# Editing a nanobody against an AfsR/SARP family transcriptional regulator

The target, from an AfsR/SARP family transcriptional regulator of *Micromonospora echinofusca*: MEDRLEAELACGRHREITPELEILTATEPLRERLCHQFMLALYRSGRQVDALRVYRRTREALIDGLGLEPGRSLQELQHRILEHDTKIQVPALVG

The starting nanobody, numbered sequentially along its chain: QVQLVETGGGLVQAGGSLRLSCVASGGTISNYLVGWFRQAPGKERDFVAGIVGRSGSTYYQDSVKGRFTISRDNAKNTVYLQMNSLKPEDTAVYYCKARELPGLLGPGYYSVWGRGTLVTVSS

Predicted complex (target, then binder):
Amino acid sequence: MEDRLEAELACGRHREITPELEILTATEPLRERLCHQFMLALYRSGRQVDALRVYRRTREALIDGLGLEPGRSLQELQHRILEHDTKIQVPALVG
Amino acid sequence: QVQLVETGGGLVQAGGSLRLSCVASGGTISNYLVGWFRQAPGKERDFVAGIVGRSGSTYYQDSVKGRFTISRDNAKNTVYLQMNSLKPEDTAVYYCKARELPGLLGPGYYSVWGRGTLVTVSS
């Protein structure tokens, strides 16, 4: 499932998979790869505020549910999205 | 509001087993992330194991992997913690916690705790 979603993101189908990712992450809020894919789909759809909300809620669930901070990959995505809010002209995002 | 009651604690010798139960009322566990936490004397409350009520996905602290098993029975609205190969270090009050599972874009959510059940493991 996550491998399919990753391939669909690589093909630019972020808008098509966003509804599916919303359902999947509601069911599995602690699966960081799904949350990363959802954040990226939201971001590429121009919904950076929503992507940052997903990060915050995922972090809250990890801390409250497991006592863990998010992994480096998710933290790095959050930082890149925040930098976009200050660098509007960054073309096609790396990664 | 969901309410949680833990049962199954007690005194057991090292190497023994116990099964804790967390019975929920006022809500359906399939809508929650349900976890077991424990607090040893003089220490902070630590995560032990968790289960996503709808999917059944499980999570464990490293120190209990292979010894403890979390499970659920949605029809009985109950989450279980099977504790095997118990060690004196497992002595603690064990708490059940239920956290709402709204969507990540949904409204805020809350958590509730049970009252706890004491597990004492003698050497």

All structures here were modeled, and every binding outcome is a prediction from those models rather than a measurement.

## 1. Variant S55Y/L101D/L104E

S55Y/L101D/L104E was a far poorer predicted binder than the starting design. In CDR2, S55 had hydrogen-bonded to target E28. In CDR3, L101 had rested on target P29, and L104 against target T25, V54 and R57. The variant could not be placed reliably, perhaps because carboxylates are costly to bury where leucines had fitted. The starting design remained the incumbent.

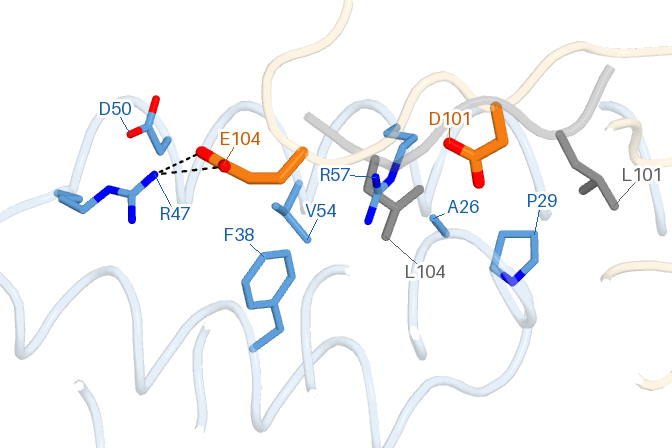
L104E and L101D near target P29, F38, V54 and R57, with old side chains gray, new ones orange and target residues blue. Here and below, any dashes link polar atoms that lie close in one sampled model; the text follows the consensus of the predictions, so the two can differ.

## 2. Variant V52N/S57R/P102L

V52N/S57R/P102L came out ahead in the prediction and became the incumbent. In CDR2, V52 had only grazed the target, whereas N52 hydrogen-bonded to target E28 and the backbone of T27. Binder R57 replaced the serine's hydrogen bond to E28 with a salt bridge, and lay against target R31 despite their like charges. L102 brushed target A26, where proline had made no lasting contact.

Elsewhere, binder L105 picked up packing on target R53, and binder Y109 lost its hydrogen bond to target E60. Better polar pairing around E28 plausibly explained the gain, though no edit was tested alone.

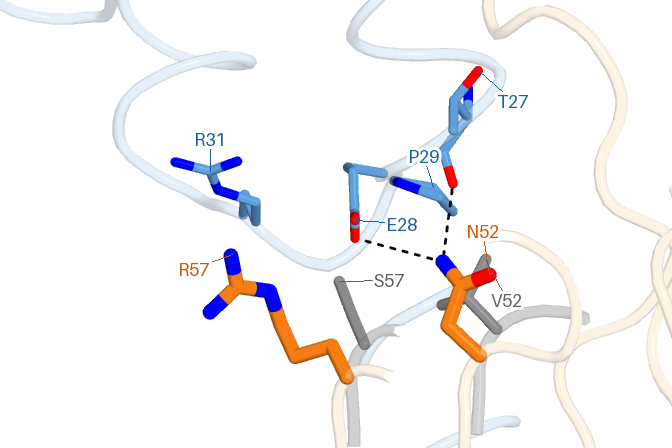
V52N and S57R beside target T27, E28, P29 and R31.

## 3. Variant L33Y/R99F/L104I

L33Y/R99F/L104I was superior by the score, and all three edits were carried forward. Y33, in CDR1, kept the leucine's contact with target L30 and also reached G65, packing on it and hydrogen-bonding to its backbone. F99 stayed against target A61 but gave up the arginine's salt bridge to D64.

I104 retained the contacts with target T25, V54 and R57, extended them to F38 and T58, and made a backbone hydrogen bond to R57. The β-branched side chain may have fitted this largely nonpolar patch more closely, but the credit belonged to the edits jointly.

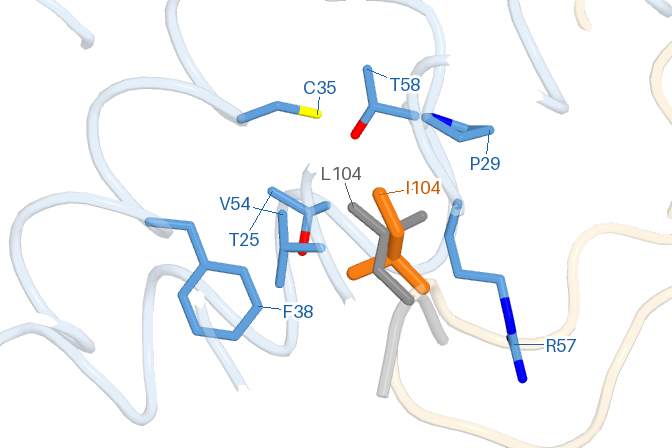
L104I among target T25, F38, V54, R57 and T58.

## 4. Variant G103E/I104E/L105H

G103E/I104E/L105H fell far behind the incumbent in the prediction. Binder G103 had lightly touched target A26 and R57, while I104 and L105 had shared target F38 and V54, with L105 also reaching D50 and R53. No dependable binding mode emerged. Making this whole stretch of CDR3 polar probably removed its hydrophobic anchor.

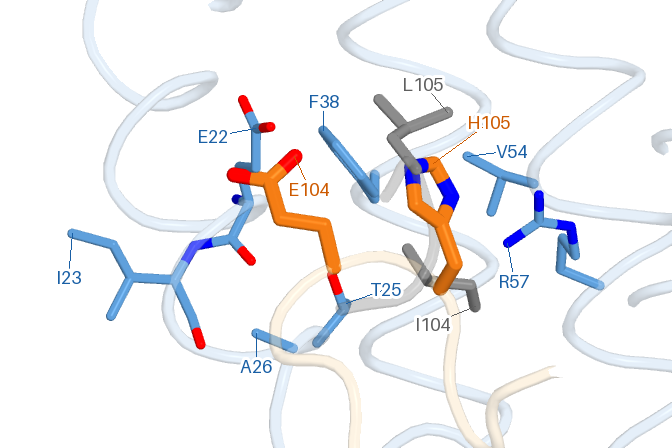
I104E and L105H, overlaid on the earlier pose, near target T25, F38, V54 and R57.

## 5. Variant N52K/Y59L/I104Y

N52K/Y59L/I104Y was predicted to be very harmful, and the model could not settle on a complex. Lysine lacked the short amide with which binder N52 had engaged target T27 and E28. Leucine offered less surface than Y59 had laid over target L30 and L66, and tyrosine may have been too bulky for the I104 site. Any of these could have been responsible.

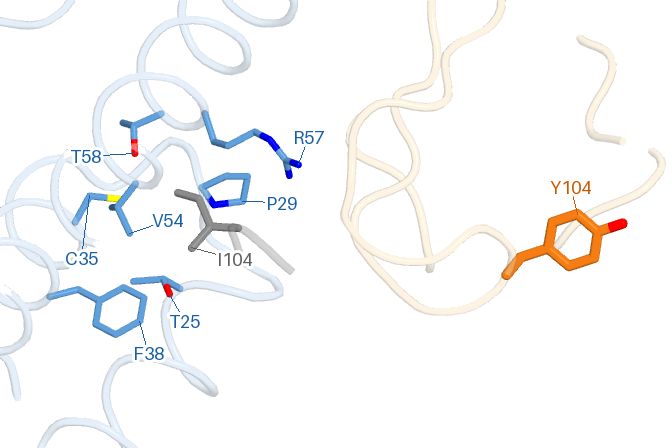
I104Y, superimposed on the earlier pose, among target T25, F38, V54 and T58.

## 6. Variant I104D

I104D alone made a far poorer predicted binder, with no trustworthy pose. Here the loss could be assigned to one position. Aspartate is short, charged and strongly hydrated, and was presumably unable to replace isoleucine's packing on target F38, V54 and their neighbors. The nearby positive charge of target R57 evidently did not compensate.

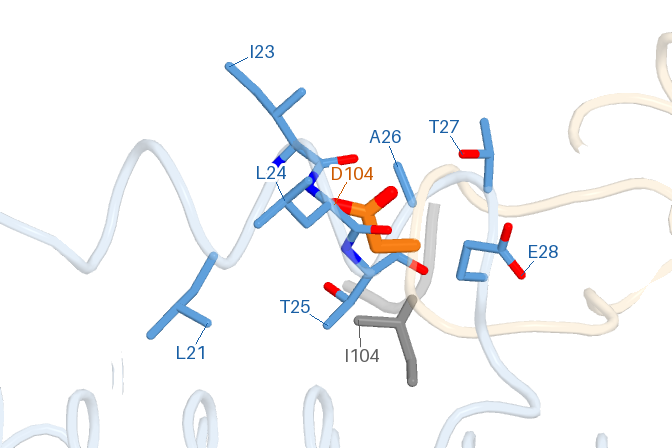
I104D, placed on the earlier pose, near target L24, T25, A26 and T27.

## 7. Variant Y33W/G103Y/I104L

Y33W/G103Y/I104L was markedly inferior by the score, and its position on the target was uncertain. Tryptophan removed the hydroxyl of binder Y33, the likely partner of the target G65 backbone, and tyrosine put a large ring where G103 had no side chain. Leucine at 104 had been accommodated in the starting design, so suspicion fell more on the two aromatics.

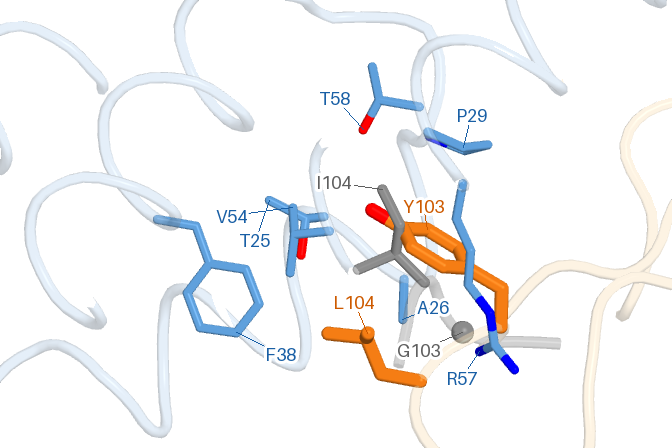
I104L and G103Y near target T25, A26, F38, V54 and R57.

## 8. Variant N52D/G103D/L105D

N52D/G103D/L105D came out far behind in the prediction and yielded no convincing complex. On the incumbent's geometry, binder D52 would have faced target E28 without asparagine's hydrogen-bond donor, and D105 would have brought a like charge toward target D50 while sacrificing hydrophobic packing. Repulsion was a reasonable explanation, though losing the flexibility of G103 may also have mattered.

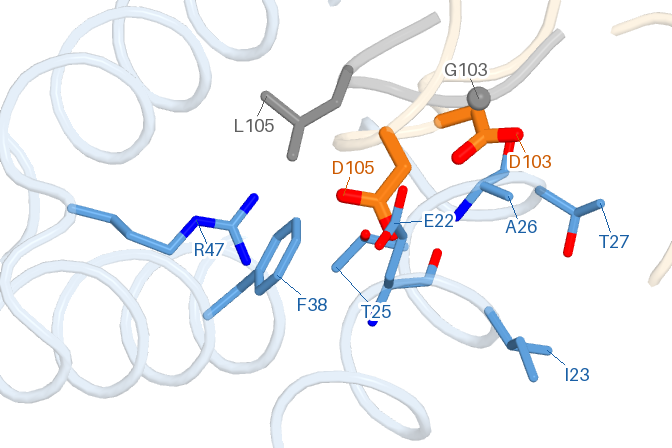
L105D and G103D, overlaid on the earlier pose, near target T25, A26, F38 and R47.

## 9. Variant R54S/Y59R/P107N

R54S/Y59R/P107N was a much poorer predicted binder, with no well-defined pose. Binder R54 had leaned on target T27, Y59 had covered target L30 and L66, and the backbone of P107 had hydrogen-bonded to target R57. Putting a charge against the two leucines may have been costly, as may loosening CDR3 by removing a proline.

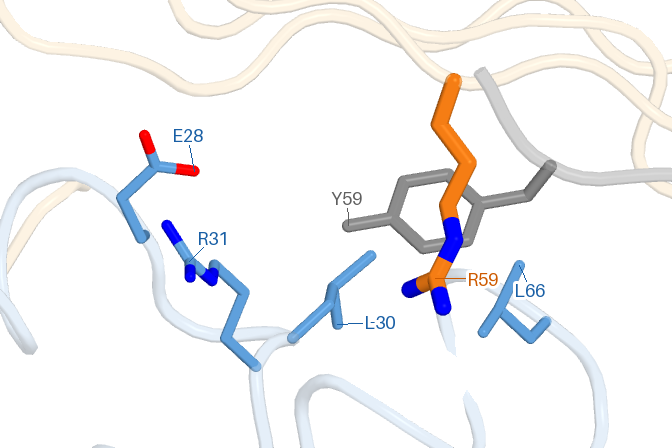
Y59R beside target E28, L30, R31 and L66.

## 10. Variant Y33F/S55A/R57K

Y33F/S55A/R57K was far inferior by the score. Although each edit was conservative, together they left the docking unresolved. They removed the hydroxyls through which binder Y33 and S55 presumably bonded to target G65 and E28, along with the guanidinium of binder R57, which had lain against target R31. The result suggested that these polar groups mattered collectively.

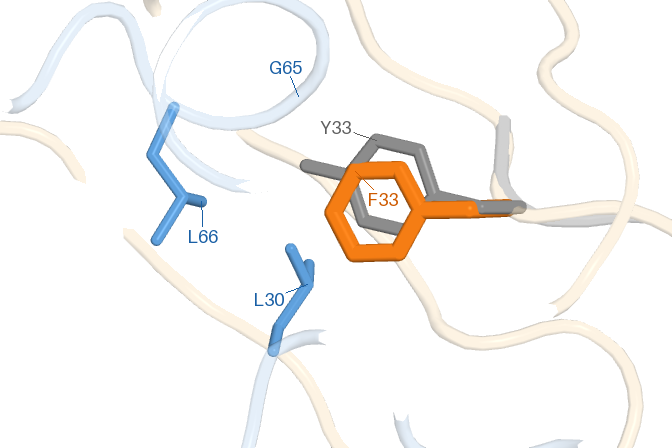
Y33F, superimposed on the earlier pose, beside target L30, G65 and L66.

## 11. Variant Y33F/L101F

Y33F/L101F was predicted to be strongly harmful, and no reliable arrangement was found. Binder F33 could no longer donate a hydrogen bond to the target G65 backbone, and a rigid ring replaced binder L101 against target P29. Both side chains stayed hydrophobic, so that property alone seemed insufficient at one or both sites.

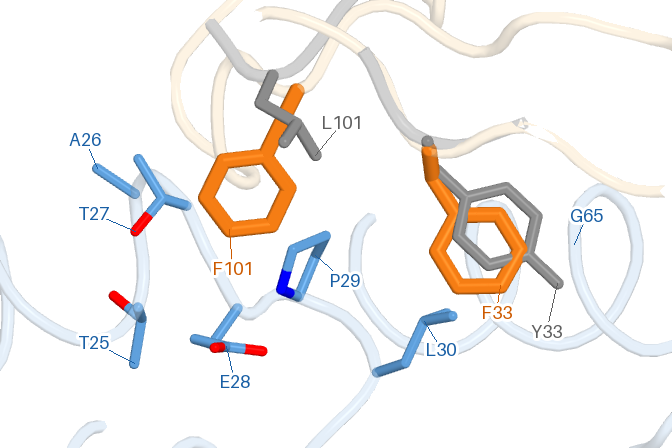
Y33F and L101F, placed on the earlier pose, near target P29, L30 and G65.

## 12. Variant R54L/T58L

R54L/T58L was a better predicted binder and took over as the incumbent. Binder L54 packed on target T27 as the arginine had, and binder position 58 made no persistent contact before or after. The contacts did not explain the gain, although leucine may have supplied the same packing without a charge to desolvate.

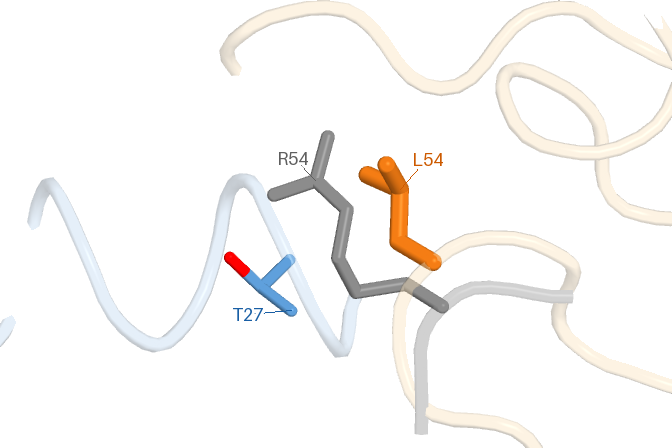
R54L against target T27.

## 13. Variant G106S

G106S was predicted to be helpful and was carried forward. In CDR3, S106 kept the glycine's backbone hydrogen bond to target R57 but not the one to R53. Binder F99 gained packing on target P29, while binder K97 and P107 lost hydrogen bonds involving the backbone, to target D64 and R57 respectively. These exchanges did not obviously favor the variant. Serine may instead have restricted the loop to a useful conformation.

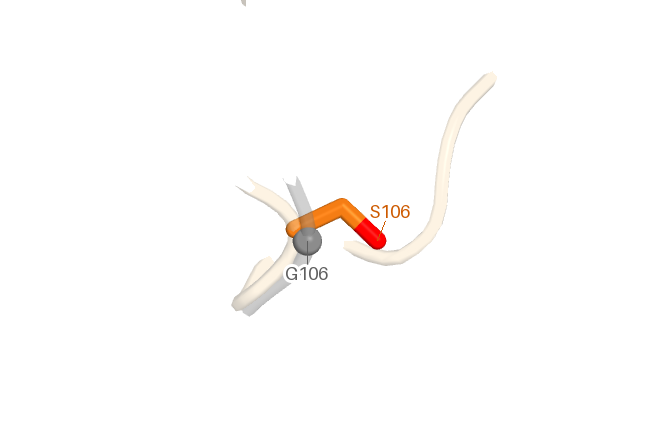
G106S, with no target residue near enough to be drawn.

## 14. Variant Y33K/N52G/Y59W

Y33K/N52G/Y59W dropped far behind the incumbent in the prediction, without a credible pose. Binder Y33 and Y59 had both packed on target L30; one became charged and the other bulkier. Glycine also deleted the amide linking binder N52 to target T27 and E28. Disturbing so much around one target loop was probably more than the interface could absorb.

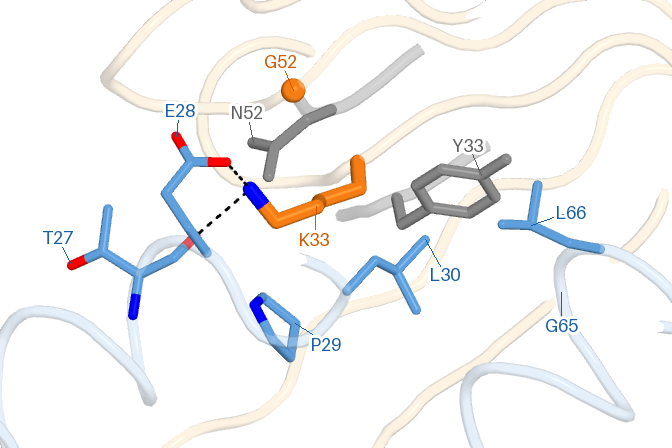
Y33K and N52G near target T27, E28, L30 and G65.

## 15. Variant L105V/Y109F

L105V/Y109F was inferior by the score, though it could still be placed on the target. Binder V105 held none of the leucine's contacts with target F38, D50, R53 and V54. F109 likewise lost the tyrosine's packing on target R57 and E60 and its hydrogen bond to D64.

Binder I104, S106 and S111 also shed contacts, while L102 settled on target A26 and T27 and K97 regained its bond to the D64 backbone. CDR3 appeared to have shifted, perhaps because valine lacked reach and phenylalanine lacked the tethering hydroxyl.

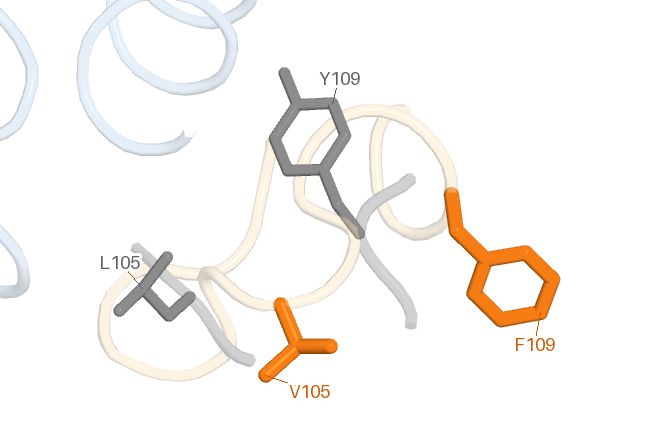
L105V and Y109F, with the old binder overlaid on the new pose and no target residue near enough to be drawn.

## 16. Variant L101D/I104L

L101D/I104L was a far poorer predicted binder, and its docking was indeterminate. Aspartate put a charge where binder L101 had met the nonpolar ring of target P29. Since leucine at 104 had been workable earlier, L101D was the likelier cause, although the reversion may also have cost packing on target F38 and T58.

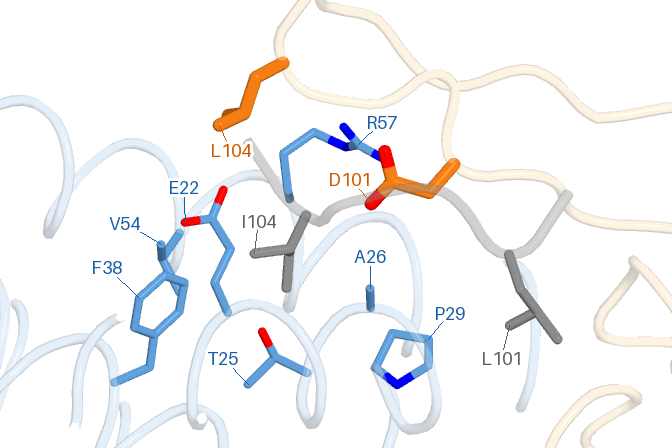
I104L and L101D, superimposed on the earlier pose, near target P29, F38, V54 and R57.

## 17. Variant Y33F/R57E/Y109F

Y33F/R57E/Y109F was predicted to be severely harmful, leaving no secure pose. Reversing the charge of binder R57 would have turned its salt bridge with target E28 into a repulsion, even if it suited target R31. The phenylalanines removed the hydroxyls directed at target G65 and D64. Every variant containing Y33F fared badly, but none isolated it.

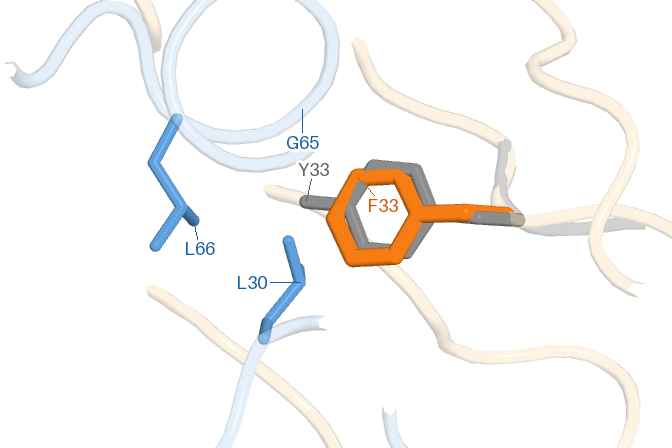
Y33F, overlaid on the earlier pose, next to target L30, G65 and L66.

## 18. Variant L54N/F99Y/L101E

L54N/F99Y/L101E came out far behind in the prediction, and the complex could not be modeled with confidence. Binder L54 had packed on target T27, F99 on target P29, A61 and D64, and L101 on P29. Each edit added polarity to a packing contact, which probably made those surfaces harder to bury.

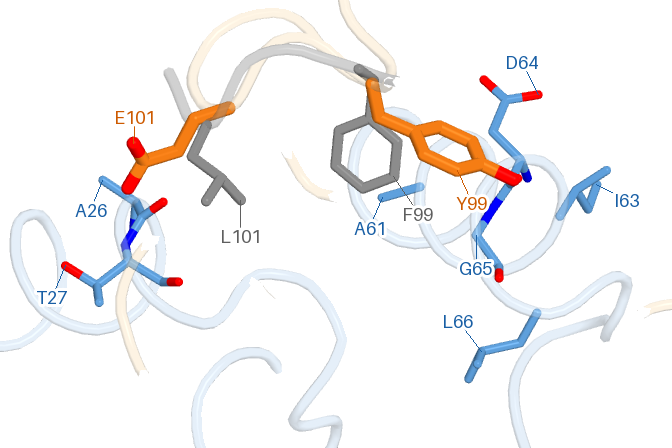
F99Y and L101E, placed on the earlier pose, near target A26, T27, A61 and D64.

## The final design

The best design was variant 13, carrying L33Y/V52N/R54L/S57R/T58L/R99F/P102L/L104I/G106S. It was a far better predicted binder than the starting nanobody, with a confidently modeled interface.

Its sequence: QVQLVETGGGLVQAGGSLRLSCVASGGTISNYYVGWFRQAPGKERDFVAGINGLSGRLYYQDSVKGRFTISRDNAKNTVYLQMNSLKPEDTAVYYCKAFELLGILSPGYYSVWGRGTLVTVSS

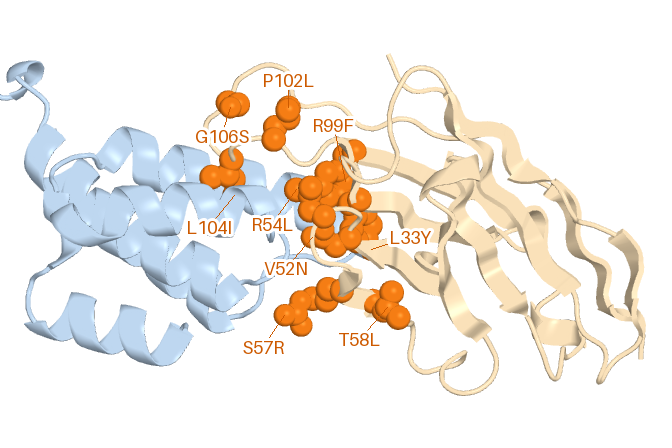
The final complex, with the target pale blue, the binder pale orange and side chains that differ from the start as orange spheres.

## What this target wants from a binder

The predictions favored an aliphatic CDR3 anchor, with binder I104 and L105 on the helical surface around target F38 and V54. Nearby, they favored nonpolar F99 and L101 against target P29, and serine over glycine at binder position 106. Binder Y33, F47 and Y59 covered the patch formed by target L30, G65 and L66, with Y33 also bonding to the G65 backbone.

Around this packing, the favored designs paired the target's acids with donors and positive charges: binder N52, S55 and R57 at target E28, and binder K97 and Y109 at target D64.

The predictions argued most directly against aspartate at binder position 104. With less certainty, because the edits came in groups, they also disfavored acids at 101, 103 and 105, acids facing target E28, bulky rings at 101, 103 and 104, a shorter side chain at 105, replacement of Y59, and loss of the hydroxyls of Y33 and Y109.